Designing a minibinder against a cupin type-2 domain-containing protein

A site made largely of loops asks a binder to satisfy exposed backbone groups while fitting nonpolar patches that lie among charged side chains. That was the problem posed by this cupin type-2 domain-containing protein from Elsinoaceae. All structures and effects on binding described here were computed, and none was measured.

The target sequence, possibly one domain of the protein: MFEIYLISMLRTLLATITLCLQKAQHSLETLLHQKQANQCPQQTQSRILTAAYIDAQGLETFPPGSNNEVYWRTLISRGRTPTDSLTVGKATLPPLKGLLCPHRHAQAEVYHILSGKGLVTLGNDEHIVAAGDVVYIPGDERHGIRNSSDKEELAWMYYFACDGFEDVKYRF

The starting 70-residue minibinder: MRWYEVKLYRGDKQVEYYVWLSNNEPRWIIFDGKVVKIQIESDDDDGKVKVKAVDEDGDEYKVEDSEIED

Computed backbone of the complex, before any changes:
Amino acid sequence: MFEIYLISMLRTLLATITLCLQKAQHSLETLLHQKQANQCPQQTQSRILTAAYIDAQGLETFPPGSNNEVYWRTLISRGRTPTDSLTVGKATLPPLKGLLCPHRHAQAEVYHILSGKGLVTLGNDEHIVAAGDVVYIPGDERHGIRNSSDKEELAWMYYFACDGFEDVKYRF
Amino acid sequence: MRWYEVKLYRGDKQVEYYVWLSNNEPRWIIFDGKVVKIQIESDDDDGKVKVKAVDEDGDEYKVEDSEIED
């Protein structure tokens, strides 16, 4: 008699605890979904772009027949990630013919060399660059970069002090 | 000028790009070893817009696109 009532009370308590845990899990999942839904392209929000995600993105290039042989991914820019004054991408130059011709634009820019080696033009002079190097380029300064390897890709991150890559007008 | 999320398909392969496009200002991407021209085409006065993707051999690709509001 007493043992039957105890087992019944314990079963009721367990069911109550299970229901409370299920409700708490549902409330947490709902809050997480609402947080994700409140992340919209119209407002700046912090983001992490993983290396795997970046590597899965397609490459952009210049029109056929240009003298450039450079490929890039736009990572942070108006349209992709709402931003406040930073535009970020990753660029590559293939071996042998990899070249971004000397040019200018109004925005200051930074290169951070990730891998490979090459030659950066600043004004009328070329400078050797390699992995780990940082290149600061003031607004309107003539600059370009070419791969100096016949075997290795040259890769770098680029950063513009502006809201969108479409704002950068290249003057060759 | 507007930003688009663009997905391209070729057989069982797909790739996603974020690009800005405007009338008569195409963009070029690399897909499956080929250069692909991406551009918008206006479809008459009702303002419908279609994103079109054509490679260097003239082959047209299946496109799914979403305009991104700024």
């Amino acid at each position: 008699m007493f043992e039957i009532y105890l087992i019944s009370m314990l079963r009721t308590l367990l069911a109550t605890i299970t229901l409370c845990l299920q409700k708490a899990q549902h409330s947490l999942e709902t809050l997480l979904h609402q947080k994700q839904a409140n992340q919209c392209p119209q407002q700046t929000q912090s983001r992490i772009l993983t290396a795997a995600y970046i590597d899965a993105q397609g490459l952009e290039t210049f029109p056929p027949g240009s003298n450039n042989e450079v490929y890039w991914r736009t990572l942070i820019s108006r349209g992709r990630t709402p931003t406040d004054s930073l535009t970020v991408g990753k660029a590559t130059l293939p071996p042998l013919k990899g070249l971004l011709c000397p040019h200018r634009h109004a925005q200051a820019e930074v290169y951070h060399i990730l891998s490979g080696k090459g030659l950066v033009t600043l004004g009328n002079d070329e400078h050797i660059v390699a992995a780990g190097d940082v290149v600061y380029i003031p607004g309107d300064e003539r600059h370009g970069i070419r791969n100096s390897s016949d075997k290795e890709e040259l890769a770098w991150m680029y950063y513009f002090a502006c809201d969108g890559f479409e704002d950068v007008k290249y003057r060759f | 000028m507007r930003w688009y999320e663009v997905k391209l398909y070729r057989g069982d392969k797909q790739v996603e790009y974020y690009v800005w496009l405007s009338n008569n200002e195409p963009r070029w991407i690399i897909f499956d070893g080929k250069v692909v021209k991406i551009q918008i085409e206006s479809d008459d006065d009702d303002g419908k817009v279609k994103v079109k993707a054509v490679d260097e051999d003239g082959d047209e690709y299946k496109v799914e696109d979403s305009e991104i509001e700024d």

In the starting model, the binder's third strand paired with the backbone of target L59 and T61, while its first two strands reached target R78 to R80 and E166. Each design was made from, and compared with, the best one so far, called the template.

1. W28→M replaced a third-strand tryptophan that lay against target T61, F62, P63 and P64. The mutation was predicted to be severely damaging. No reliable bound arrangement emerged, suggesting that a flexible chain could not replace a broad ring on this proline-rich surface.

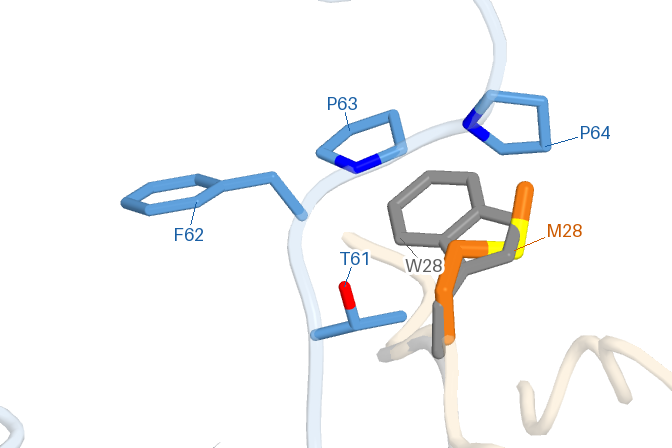
W28→M, overlaid on the template's pose near target T61 to P64, with the old side chain gray, the new one orange and target residues blue. Only one of the repeated predictions is pictured each time, with dashes for its possible hydrogen bonds; the description keeps to bonds found in a majority of the models.

2. I29→V shortened a third-strand residue that rested on target E60. This was predicted to improve binding greatly, and the design became the template. V29 still met E60, while binder W3 gained target F165 and binder Y18 reached target T74 and the S77 backbone. The smaller side chain may have let neighboring strands settle more closely.

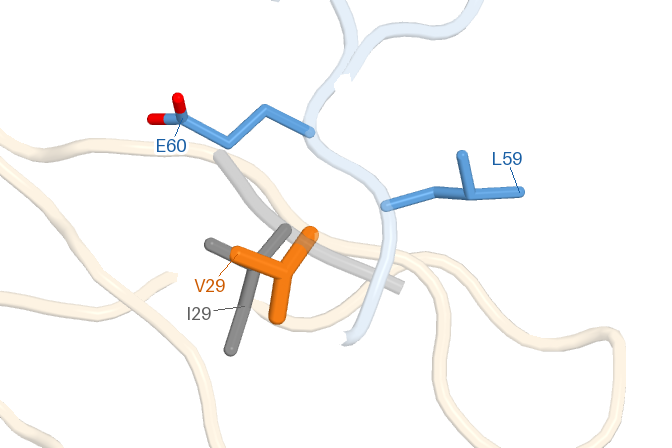
I29→V beside target L59 and E60.

3. V15→L + R27→K changed a second-strand residue that grazed target A56 and G58 and a third-strand residue that grazed target E60. The pair was predicted to impair binding. L15 found no lasting partner, K27 remained marginal, and the binder shifted, losing the backbone hydrogen bond between its E16 and target G58. That shift may explain the cost, though neither mutation was tested alone.

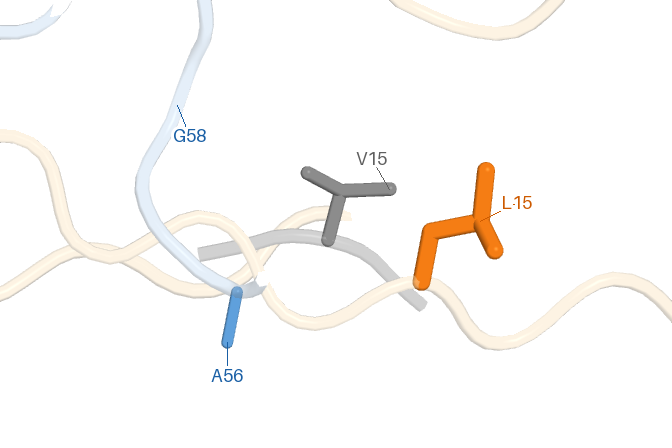
V15→L beside target A56 and G58.

4. W20→E + D70→N altered a second-strand ring lying on target E166 and the binder's last residue, which brushed target Q42. Together they were predicted to be tolerated, without displacing the template. E20 sat near the like charge of E166, and N70 met target G79. Binder W3 exchanged target F165 and E166 for R80, so gains and losses may have balanced.

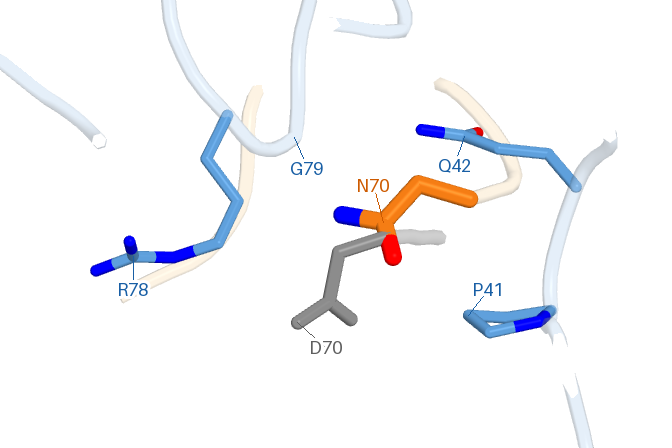
D70→N among target P41, Q42, R78 and G79.

5. Y18→E removed a second-strand tyrosine that touched target T74 and R80 and hydrogen-bonded to the backbone of S77, R78 and R80. Predicted binding was greatly impaired. E18 formed a salt bridge with target R80, but charge pairing apparently could not make up for the ring and its hydrogen bonds.

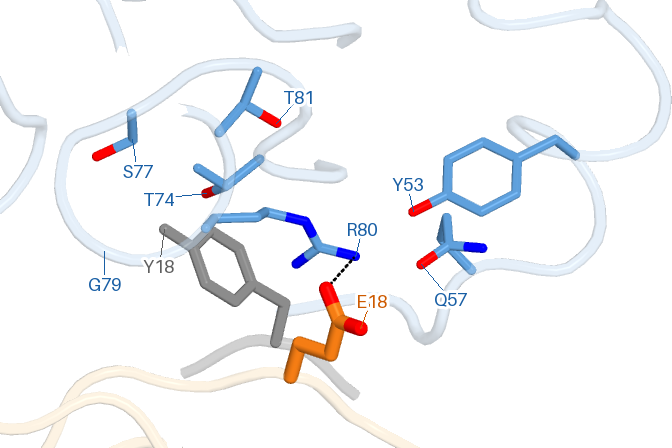
Y18→E near target T74, S77, G79 and R80.

6. In Y17→I + I30→Y, the original tyrosine had covered target G58 and L59, and the isoleucine had met target L59, T61 and Y71. The combination was predicted to be damaging. I17 touched only G58, and Y30 kept the backbone bond to L59 but left T61. The ring may have been too bulky there, although either mutation could have been responsible.

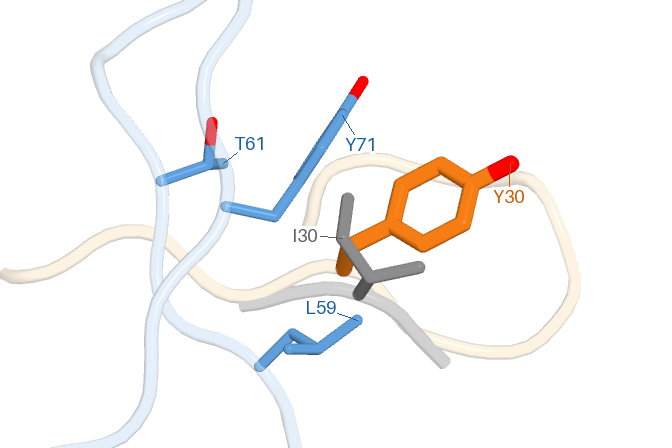
I30→Y beside target L59, T61 and Y71.

7. W20→Y put a smaller aromatic residue where tryptophan leaned on target E166. The prediction was essentially neutral, and the template stayed. Y20 preserved the contact, suggesting that it did not require the full indole ring.

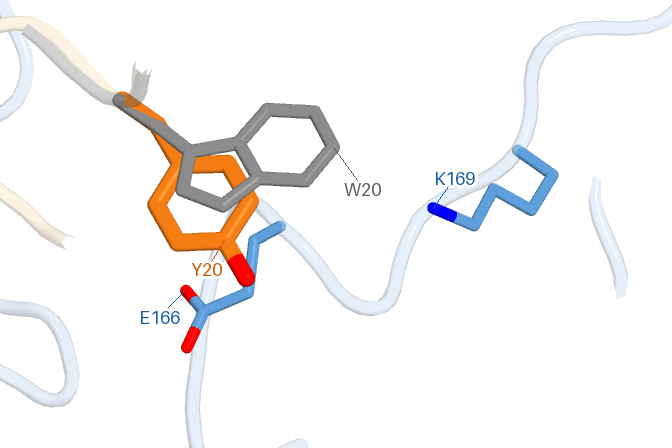
W20→Y near target E166 and K169.

8. W3→H + D70→Q changed the first strand and the terminus. W3 had touched target T74, S77, G79, F165 and E166, with hydrogen bonds to E166 and the R78 backbone, while D70 had skimmed target Q42. Predicted to be advantageous, both mutations entered the template. H3 lay against target R78 and G79 and still hydrogen-bonded to E166, Q70 made only glancing contacts, and binder W20 gained target F165. A compact polar ring may suit these charged surroundings, but its contribution was not isolated.

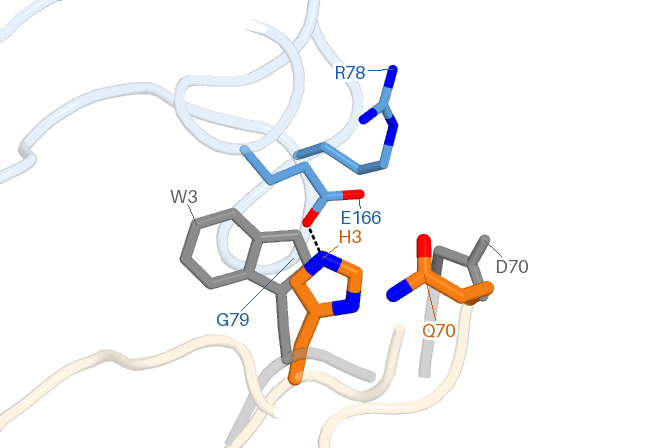
W3→H + D70→Q near target R78, G79 and E166, with the old binder overlaid on the new pose.

9. Y18→F deleted the hydroxyl of a residue that now rested on target R80. This was predicted to impair binding. F18 touched target T74, G79 and R80, so lost packing was not the explanation. The hydrogen bonds seen in the previous template hinted that the hydroxyl mattered.

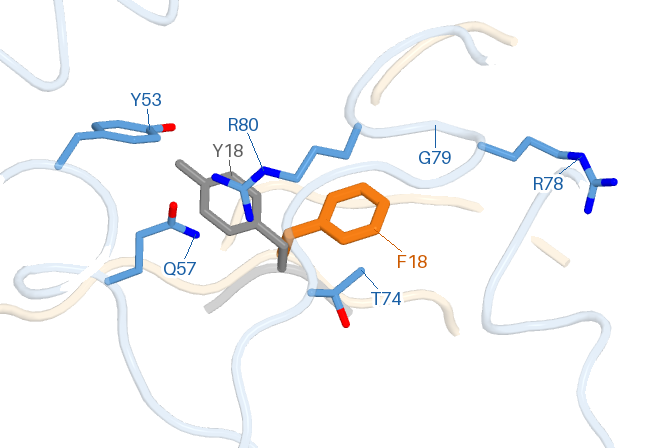
Y18→F near target T74, R78, G79 and R80.

10. Y18→F + W28→Y changed the rings facing target R80 and target T61 to P64, respectively. The predicted effect was damaging. F18 behaved as before, and Y28 retained the tryptophan's partners. Because Y18→F alone had fared similarly, tyrosine may have been a passable substitute at position 28.

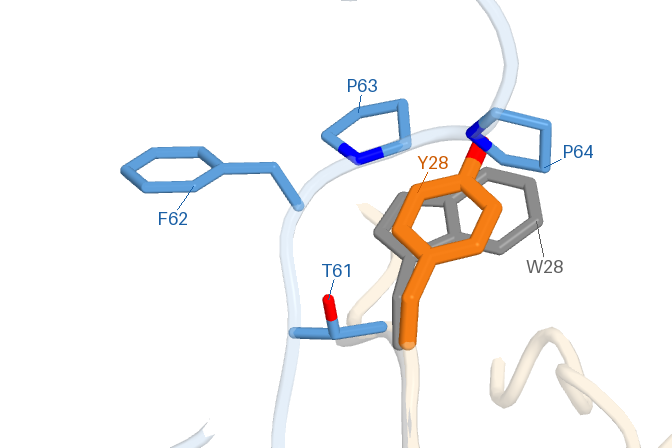
W28→Y against target T61, F62, P63 and P64.

11. Y18→F + W20→P altered the second strand where it met target R80, F165 and E166. Binding was predicted to be severely impaired. F18 repeated its contacts, but P20 scarcely reached E166. The extra cost over Y18→F alone pointed to proline, which lacks a backbone NH and may have distorted the strand.

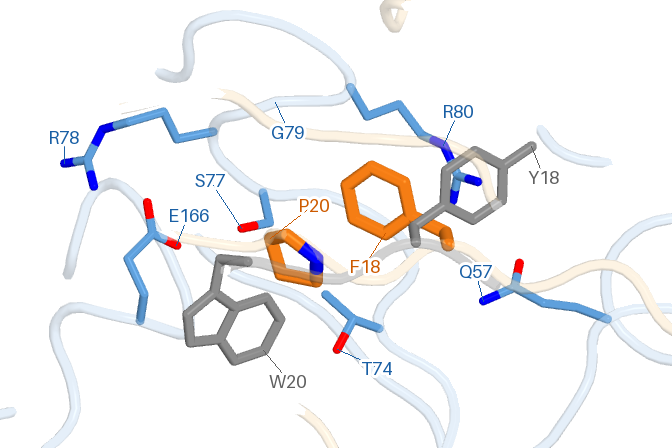
Y18→F + W20→P near target T74, G79, R80 and E166.

12. W28→L placed a branched aliphatic residue where tryptophan covered target T61 to P64. It was predicted to be highly damaging. As with methionine, the binder could not be placed with confidence, so hydrophobicity without a flat ring appeared insufficient.

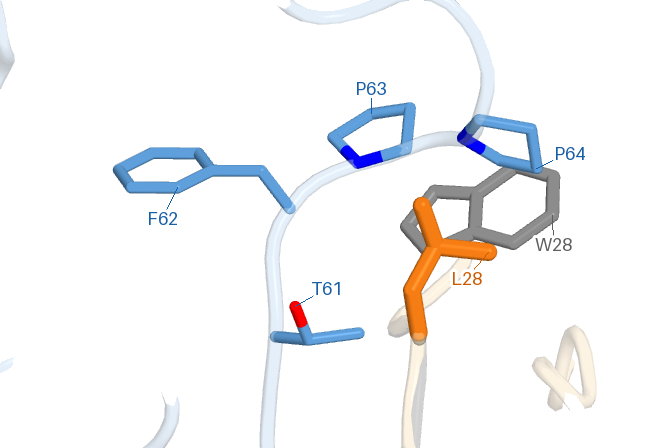
W28→L, overlaid on the template's pose near target T61 to P64.

13. I30→L moved the branch point of the third-strand side chain touching target L59, T61 and Y71. The mutation was predicted to be tolerated and was not kept. L30 held L59, Y71 and the backbone bond, while binder V35 took over the T61 contact, perhaps compensating.

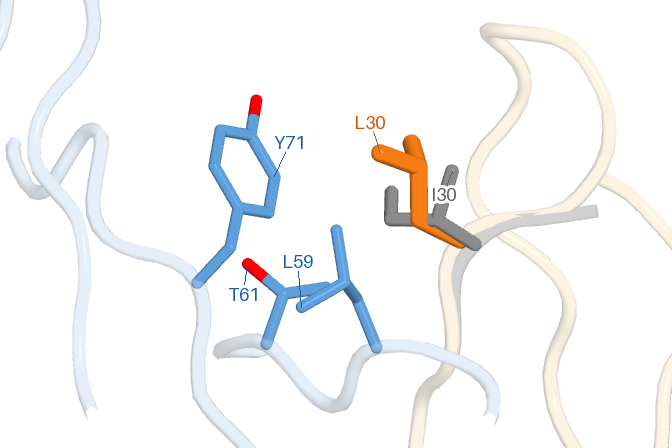
I30→L beside target L59, T61 and Y71.

14. E16→Y + Y17→L replaced second-strand neighbors that met target G58, the first through a backbone hydrogen bond. The pair was predicted to impair binding. Both G58 contacts survived and Y16 reached target T30 and Y53, while binder H3 lost target R78. These mixed changes offered no clear explanation.

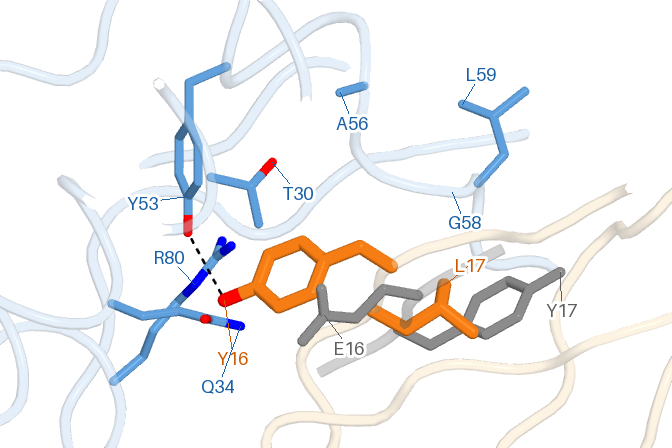
E16→Y + Y17→L near target T30, Y53, G58 and L59.

15. E25→R + V29→Y reversed a loop charge at the edge of target K169 and enlarged a valine that lightly touched target L59 to T61. A strongly damaging effect was predicted. R25 approached the positive K169, Y29 spread over target G58 to E60, and the binder shifted, losing hydrogen bonds to target G58 and E166. Repulsion, crowding or both could have moved it.

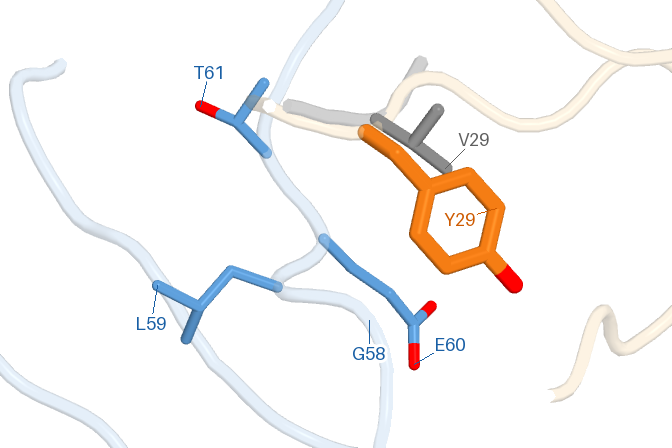
V29→Y alongside target G58, L59, E60 and T61.

16. Y17→I + I68→W changed a strand residue lying on target G58 and a loop residue lying on target G79. This was predicted to impair binding sharply. I17 kept its contact, whereas W68 only grazed G79. Poor accommodation of tryptophan was plausible, but every design that replaced Y17 had also lost ground.

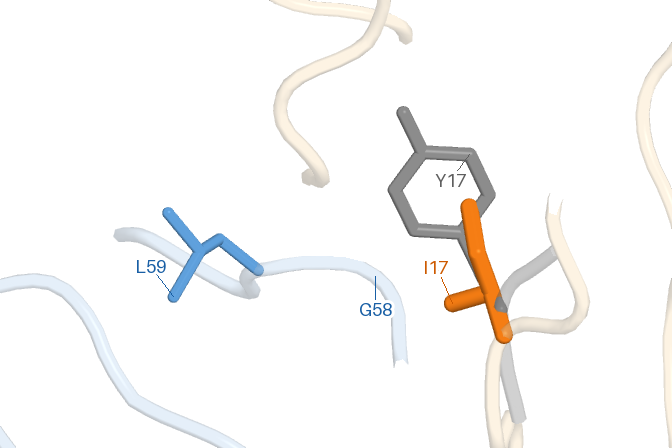
Y17→I beside target G58 and L59.

17. I30→V trimmed the side chain facing target L59, T61 and Y71. It was predicted to be tolerated, leaving the template unchanged. V30 retained those partners and the backbone bond, suggesting that a smaller branched residue sufficed.

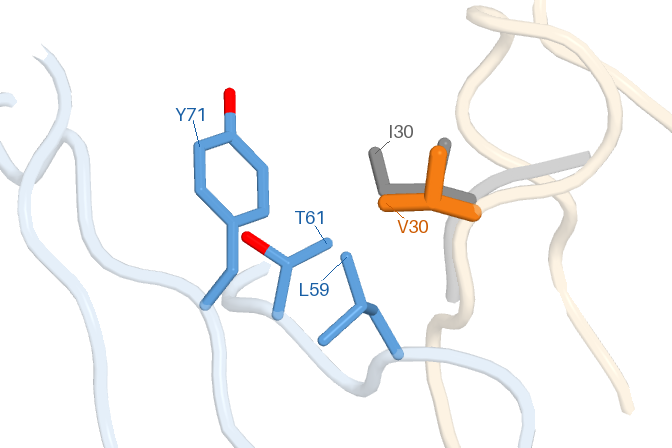
I30→V beside target L59, T61 and Y71.

The best was design 8, carrying W3→H + I29→V + D70→Q. Its interface was modelled with confidence, and it was predicted to bind far better than the starting binder.

Its sequence: MRHYEVKLYRGDKQVEYYVWLSNNEPRWVIFDGKVVKIQIESDDDDGKVKVKAVDEDGDEYKVEDSEIEQ

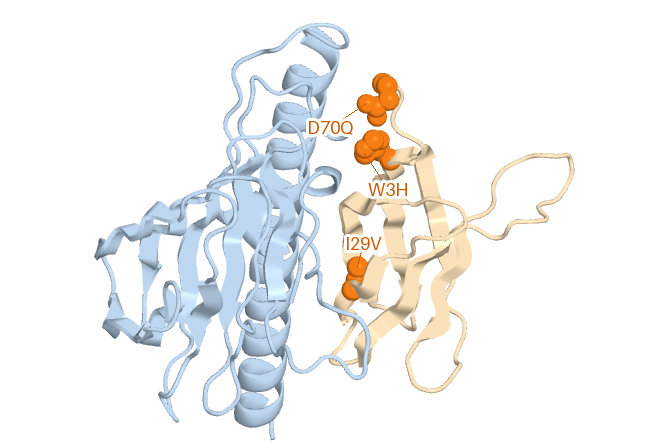
The final complex, with the target pale blue, the binder pale orange and side chains that differ from the start as orange spheres.

For this target, the predictions favored a binder whose backbone at positions 16, 30 and 28 paired with target G58, L59 and T61, respectively. They favored a broad aromatic ring at binder position 28, with tryptophan best supported, and tyrosine at 18 beside target R80. Valine suited position 29, while isoleucine, leucine or valine served at 30. Histidine at 3, bonded to target E166, was favored in combination with glutamine at 70. Position 20 accepted tryptophan or tyrosine, and even glutamate in a paired change.

The predictions argued against methionine or leucine at binder position 28, phenylalanine or glutamate at 18, and proline at 20. Less certainly, because these mutations were never isolated, they discouraged replacing Y17, putting large rings at 29, 30 or 68, and bringing positive charge near target K169.